# Minibinder mutations at the surface of a Cytophagales PIN domain

The target is a PIN domain-containing protein from Cytophagales, possibly represented here by only one of its domains. The site was a largely helical surface, with exposed hydrophobic side chains bordered by polar and charged ones.

Target sequence: MNLVVDTNIVFSAILNTNSRIANILTKPDSGLIFHAPTYLLSELVEHRQKLKKALKLSTSEILELTHLVTHRIHFIEEEQVSSQNWITADQLTAAVDSDDIAFVALALELKCALWTGDKKLQREISDIEILSTNLLEGMIKS

Starting design (65 residues): MTKLEEIEELMRSGAFTVEDPFLRKLLQWANPDGGKPDEDDPEIDEVLDVLLERLREQRRERARQ

All structures and binding effects described here were computed, and none was measured in an experiment. Each mutant was made from, and compared with, the template, meaning the best design up to that point.

In the starting model, binder helix 2 laid P21, F22, K25, L26 and W29 across a target surface that included L41, V45, L63, H67 and F75. Binder helix 3 brought E43, E46 and V50 against the target's S58–L63 stretch.

## Helix 2 and the edges of the site

Q28M was predicted to weaken binding greatly. The binder's Q28, in helix 2, had no stable contact with the target, yet the methionine mutant could not be placed with confidence. The contacts did not explain this result.

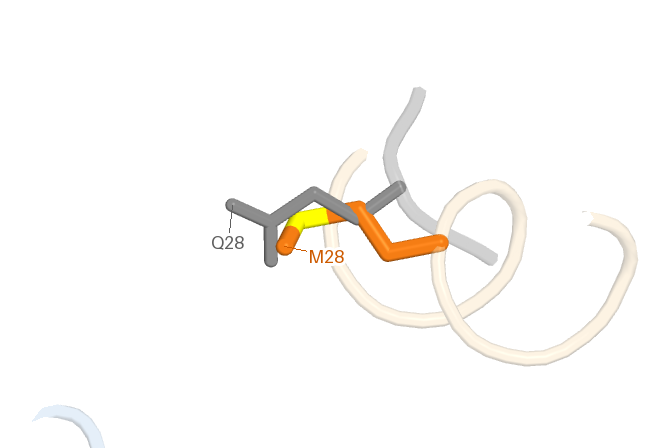
Q28M, with no target residue near enough to draw; close-ups show old side chains in gray, new ones in orange and target residues in blue. In every panel, a dashed line is a polar contact in that particular model; the discussion ignores those that don't recur across predictions.

R24A+E53I+R54K was predicted to impair binding severely, and no reliable complex emerged. Binder R24 had formed a salt bridge with target E77, and binder R54 had hydrogen-bonded to and rested against target H67, while E53 had no lasting partner. Alanine cannot form a salt bridge, but the mutations were not tested separately.

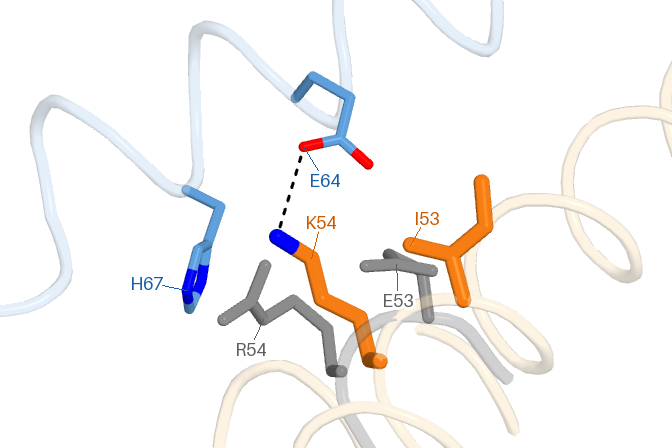
R54K and E53I, with target E64 and H67.

K25L was predicted to strengthen binding. The binder's lysine had lain against target L41 and hydrogen-bonded to target S42. Leucine kept the L41 contact and reached target T66, probably suiting this rather nonpolar patch better than a charged group did. Binder Q28 took over the bond to S42, while binder E43 exchanged target R48 for K52. K25L was carried forward.

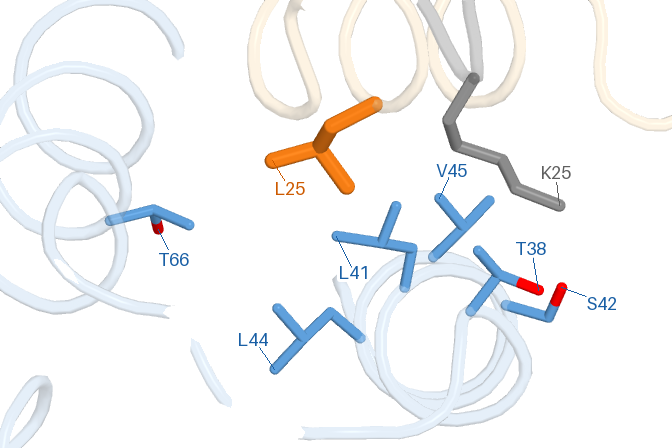
K25L, with target T38, L41, S42, L44, V45 and T66.

For P21K+L25Q+Q28Y, binding was predicted to weaken sharply. In the template, binder P21 had touched target F75, L25 had covered target L41 and T66, and Q28 had met target S42 and V45. The mutant had no dependable binding mode, possibly because polar side chains had replaced nonpolar ones at 21 and 25.

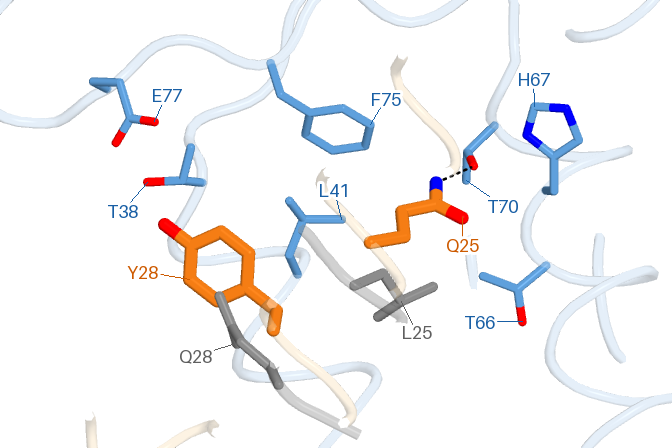
L25Q and Q28Y, with target T38, L41, T66, H67, T70, F75 and E77.

## Around target T59, L63 and H67

F22H+E46N+V50A was predicted to impair binding heavily, leaving its position on the target uncertain. Binder F22 had rested on target L63 and H67, and V50 on target S60 and L63. Binder E46 had hydrogen-bonded to the backbone of target T59 and S60. The mutations reduced hydrophobic cover for L63 and removed that carboxylate, and either could have mattered.

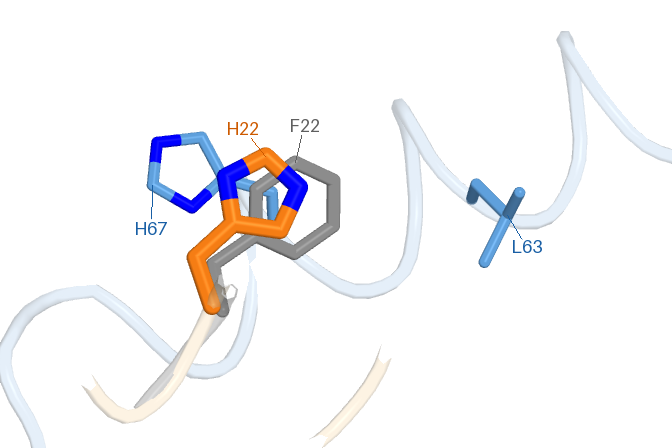
F22H, with target L63 and H67.

E43F+V50W was also predicted to weaken binding greatly, with no credible arrangement of the two chains. Binder E43 had paired with target K52 and touched T59, and phenylalanine could not supply its charge. Tryptophan may also have been too bulky for the space that binder V50 occupied against target S60 and L63.

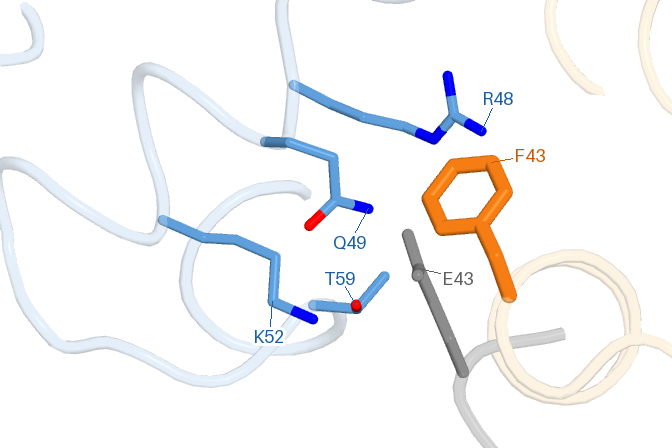
E43F, with target R48, Q49, K52 and T59.

F22E+Q28L was predicted to weaken binding. Glutamate at binder position 22 still touched target H67 but no longer covered L63. Leucine at 28 met target L41 in place of V45 and gave up the hydrogen bond to S42. Binder V47 also left target L63, so poorer burial of that leucine was a plausible cause.

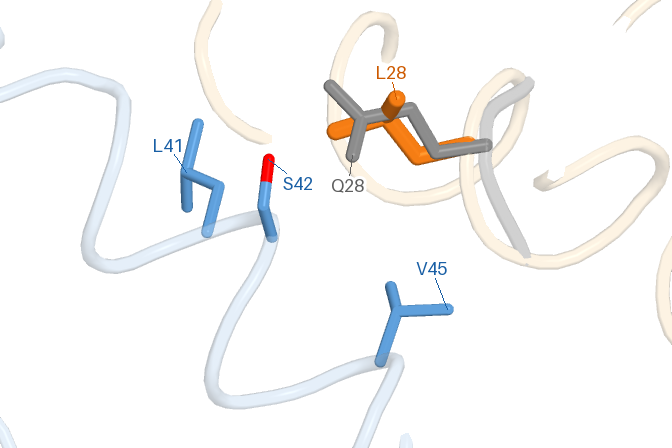
Q28L, with target L41, S42 and V45.

E46T alone was predicted to impair binding severely. The binder's threonine lay against target T59 and S60 but lacked the glutamate's hydrogen bonds to their backbone. These residues sit at the start of a target helix, where exposed backbone NH groups favor a negatively charged acceptor. Threonine, short and neutral, was presumably a poor substitute.

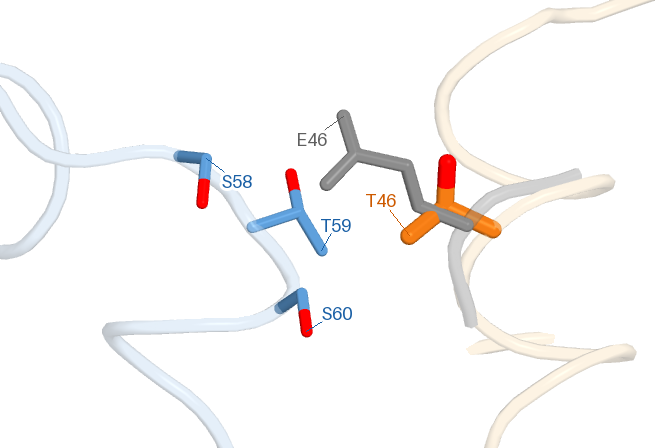
E46T, with target S58, T59 and S60.

## The helix 2 face and its neighbors

Q28M+N31A+R54Y was predicted to improve binding. Binder M28 traded the glutamine's hydrogen bond for packing across target L41, S42 and V45. Binder position 31, in a loop, had no stable target contact before or after, and position 54 only grazed target H67 in either form. Binder L25 gained target L44, W29 gained I62, and E43 switched from K52 to Q49.

All three mutations entered the template. Methionine made the clearest new contacts, but Q28M alone had fared badly in the starting design, so any benefit apparently depended on K25L or the accompanying mutations.

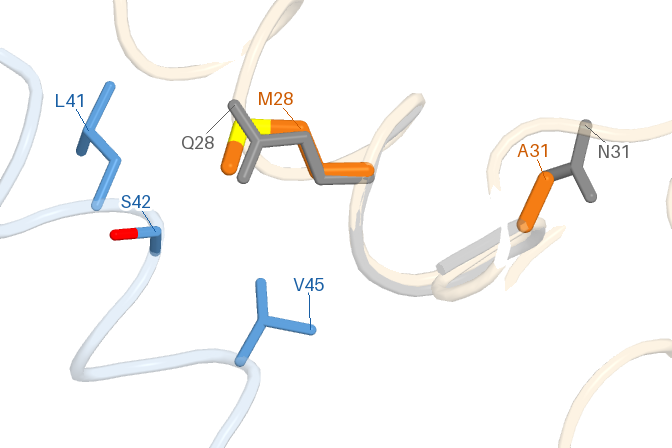
Q28M and N31A, with target L41, S42 and V45.

With P21M+F22Y+R24N, binding was predicted to weaken markedly. Binder M21 kept target F75 and added L41, while Y22 kept target L63 and H67 and added a hydrogen bond to the L63 backbone. Binder N24, however, lost the arginine's salt bridge to target E77 and its packing against T38 and L41. That loss, or removal of the rigid proline, may have outweighed the gains.

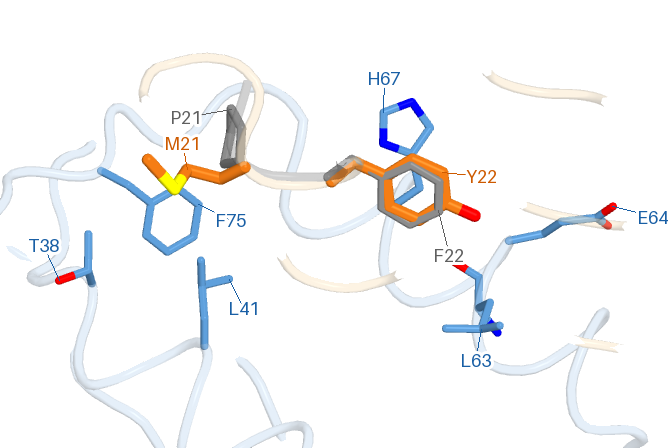
P21M and F22Y, with target T38, L41, L63, E64, H67 and F75.

P21G+F22K+L23I was predicted to impair binding greatly and yielded no trustworthy model of the complex. Glycine removed the binder ring that had met target F75, and lysine replaced the one covering target L63 and H67. Binder L23 had no persistent target contact. Added flexibility and a charge beside L63 were both possible causes.

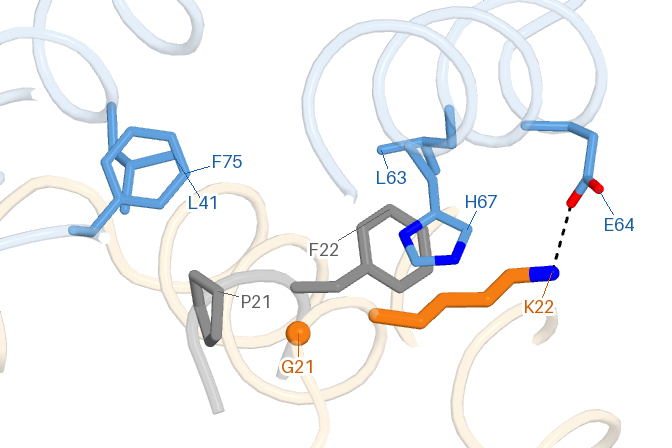
F22K and P21G, with target L41, L63, E64, H67 and F75.

F22Y+L26F+E43L was predicted to weaken binding drastically, and its placement was unresolved. Binder F22 and L26 had both rested on target L63, where larger side chains may have crowded each other. Leucine at binder position 43 also could not reproduce the glutamate's hydrogen bond to target Q49.

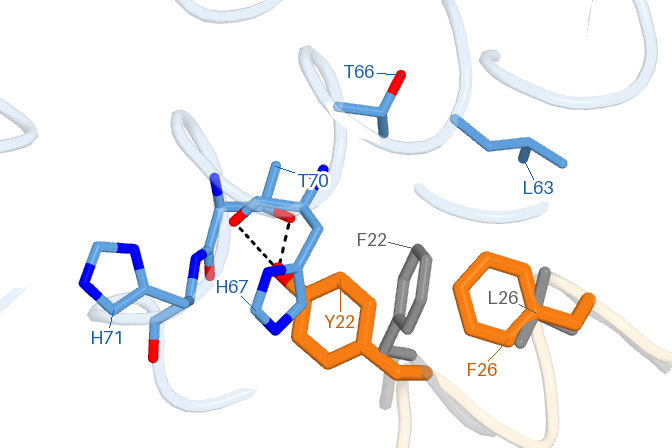
F22Y and L26F, with target L63, T66, H67, T70 and H71.

F22M+E46H was predicted to impair binding substantially, again without a reliable complex. Methionine removed the binder's aromatic ring from target L63 and H67. Histidine replaced binder E46, which had hydrogen-bonded to target S58 and S60 and to the T59 and S60 backbone. The result was consistent with a need for that carboxylate, though it did not isolate it.

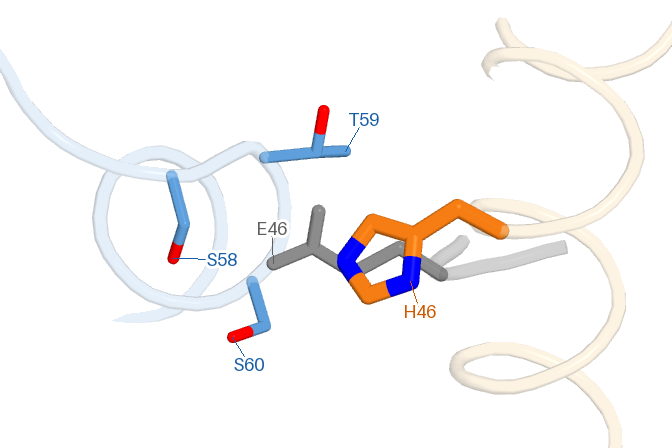
E46H, with target S58, T59 and S60.

F22Y+W29Y was predicted to strengthen binding. Binder Y22 retained target L63 and H67 and hydrogen-bonded to the L63 backbone. Binder Y29 kept the tryptophan's contacts with target V45, R48 and L63, exchanging I62 for T59, and binder E43 regained its salt bridge with target K52.

Both tyrosines were carried forward. They preserved aromatic packing while adding hydroxyl groups, which may suit the polar border of this patch. Neither could be credited alone, and the same Y22 bond had not rescued P21M+F22Y+R24N.

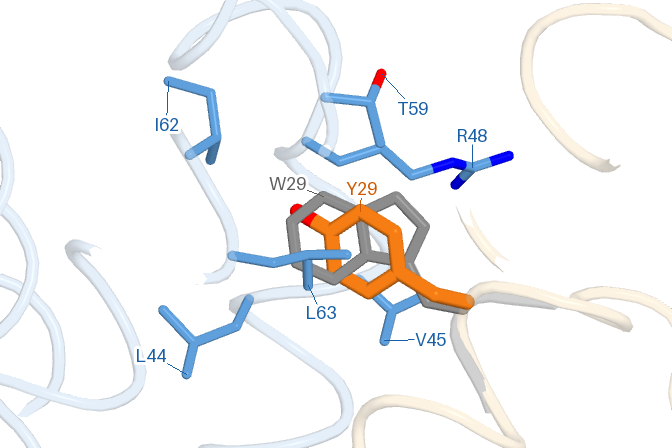
W29Y, with target L44, V45, R48, T59, I62 and L63.

## The target's S58 loop and V45 helix

E46T, made in this template, was predicted to weaken binding greatly. The binder's glutamate had held target S58, T59 and S60 through hydrogen bonds, whereas threonine only brushed T59 and S60. Binder Y22 and V47 also lost their packing against target L63, suggesting that E46 helped seat the wider interface.

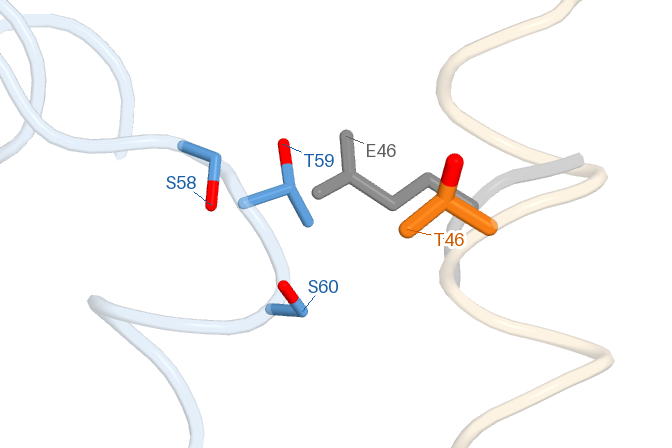
E46T, with target S58, T59 and S60.

M28I was predicted to impair binding. Binder M28 had spanned target L41, S42 and V45, but isoleucine reached only V45. The hydrogen bonds from binder Y22 to the target L63 backbone and from binder E46 to target S58 also disappeared. In this setting, a long, flexible side chain seemed to fit better than a β-branched one.

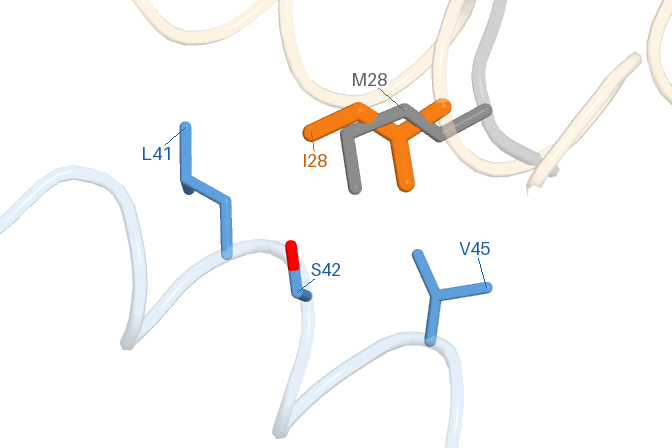
M28I, with target L41, S42 and V45.

For E43S, binding was predicted to weaken steeply. Binder E43 had hydrogen-bonded to target Q49 and T59 and formed a salt bridge with K52, whereas serine made only marginal contact with T59. Binder E46 also lost its hold on target S58 and part of its hold on S60, so the two glutamates may have supported each other.

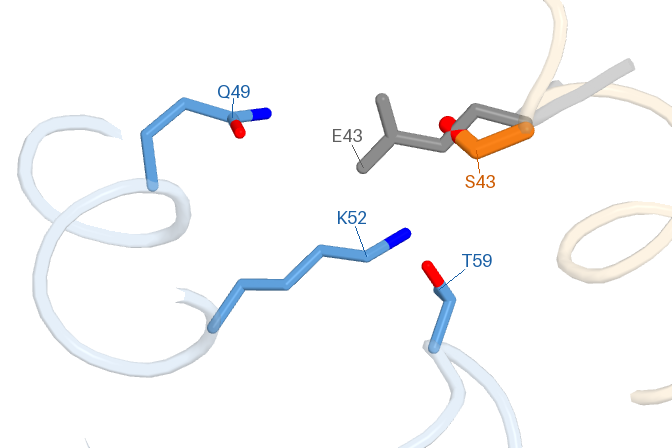
E43S, with target Q49, K52 and T59.

Y22A+E43I was predicted to impair binding severely, and the mutant could not be positioned reliably. Alanine removed the binder ring that had covered target L63 and H67, along with its hydrogen bond. Isoleucine could not replace the polar links from binder E43 to target Q49, K52 and T59. Both losses probably contributed.

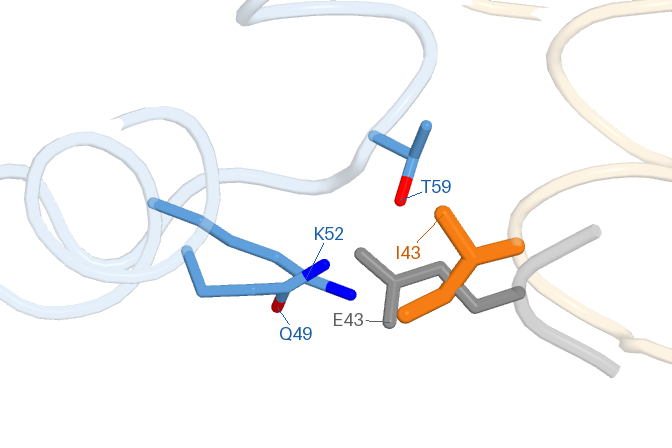
E43I, with target Q49, K52 and T59.

## What the target favors

The best design combined F22Y+K25L+Q28M+W29Y+N31A+R54Y. It was predicted to bind far better than the starting design, with a confidently modelled interface.

Final design: MTKLEEIEELMRSGAFTVEDPYLRLLLMYAAPDGGKPDEDDPEIDEVLDVLLEYLREQRRERARQ

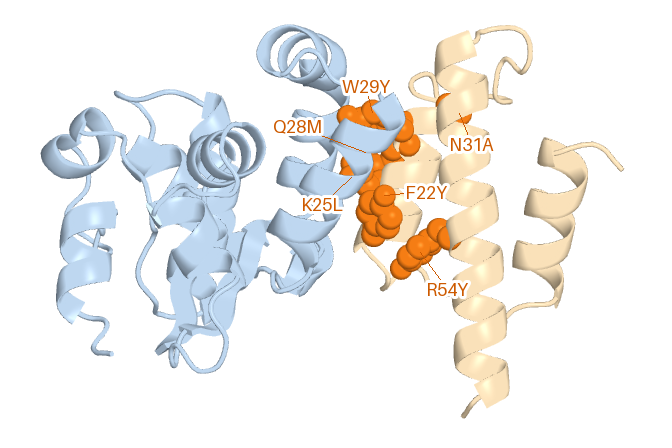
The final complex, with the target in pale blue, the binder in pale orange and side chains that differ from the start as orange spheres.

The predictions favored a hydrophobic center on binder helix 2. Aromatic residues at 22 and 29, best as a pair of tyrosines, joined L26 and helix 3 residues V47 and V50 around target L63. Leucine was preferred to lysine at binder position 25, near target T66. In the later templates, methionine at 28 suited target L41, S42 and V45.

At the polar edge, the predictions favored two binder glutamates: E46 at the target's S58–S60 helix start, and E43 beside target Q49, K52 and T59. Single mutations supported both. Keeping binder P21 against target F75 and R24 against target E77 was also favored, although these were changed only in combinations.

The changes to avoid, according to the predictions, were short or neutral replacements for either glutamate and isoleucine at binder position 28. On evidence from combined mutations only, they also included losing the six-membered aromatic ring at 22, enlarging L26, and resizing V50.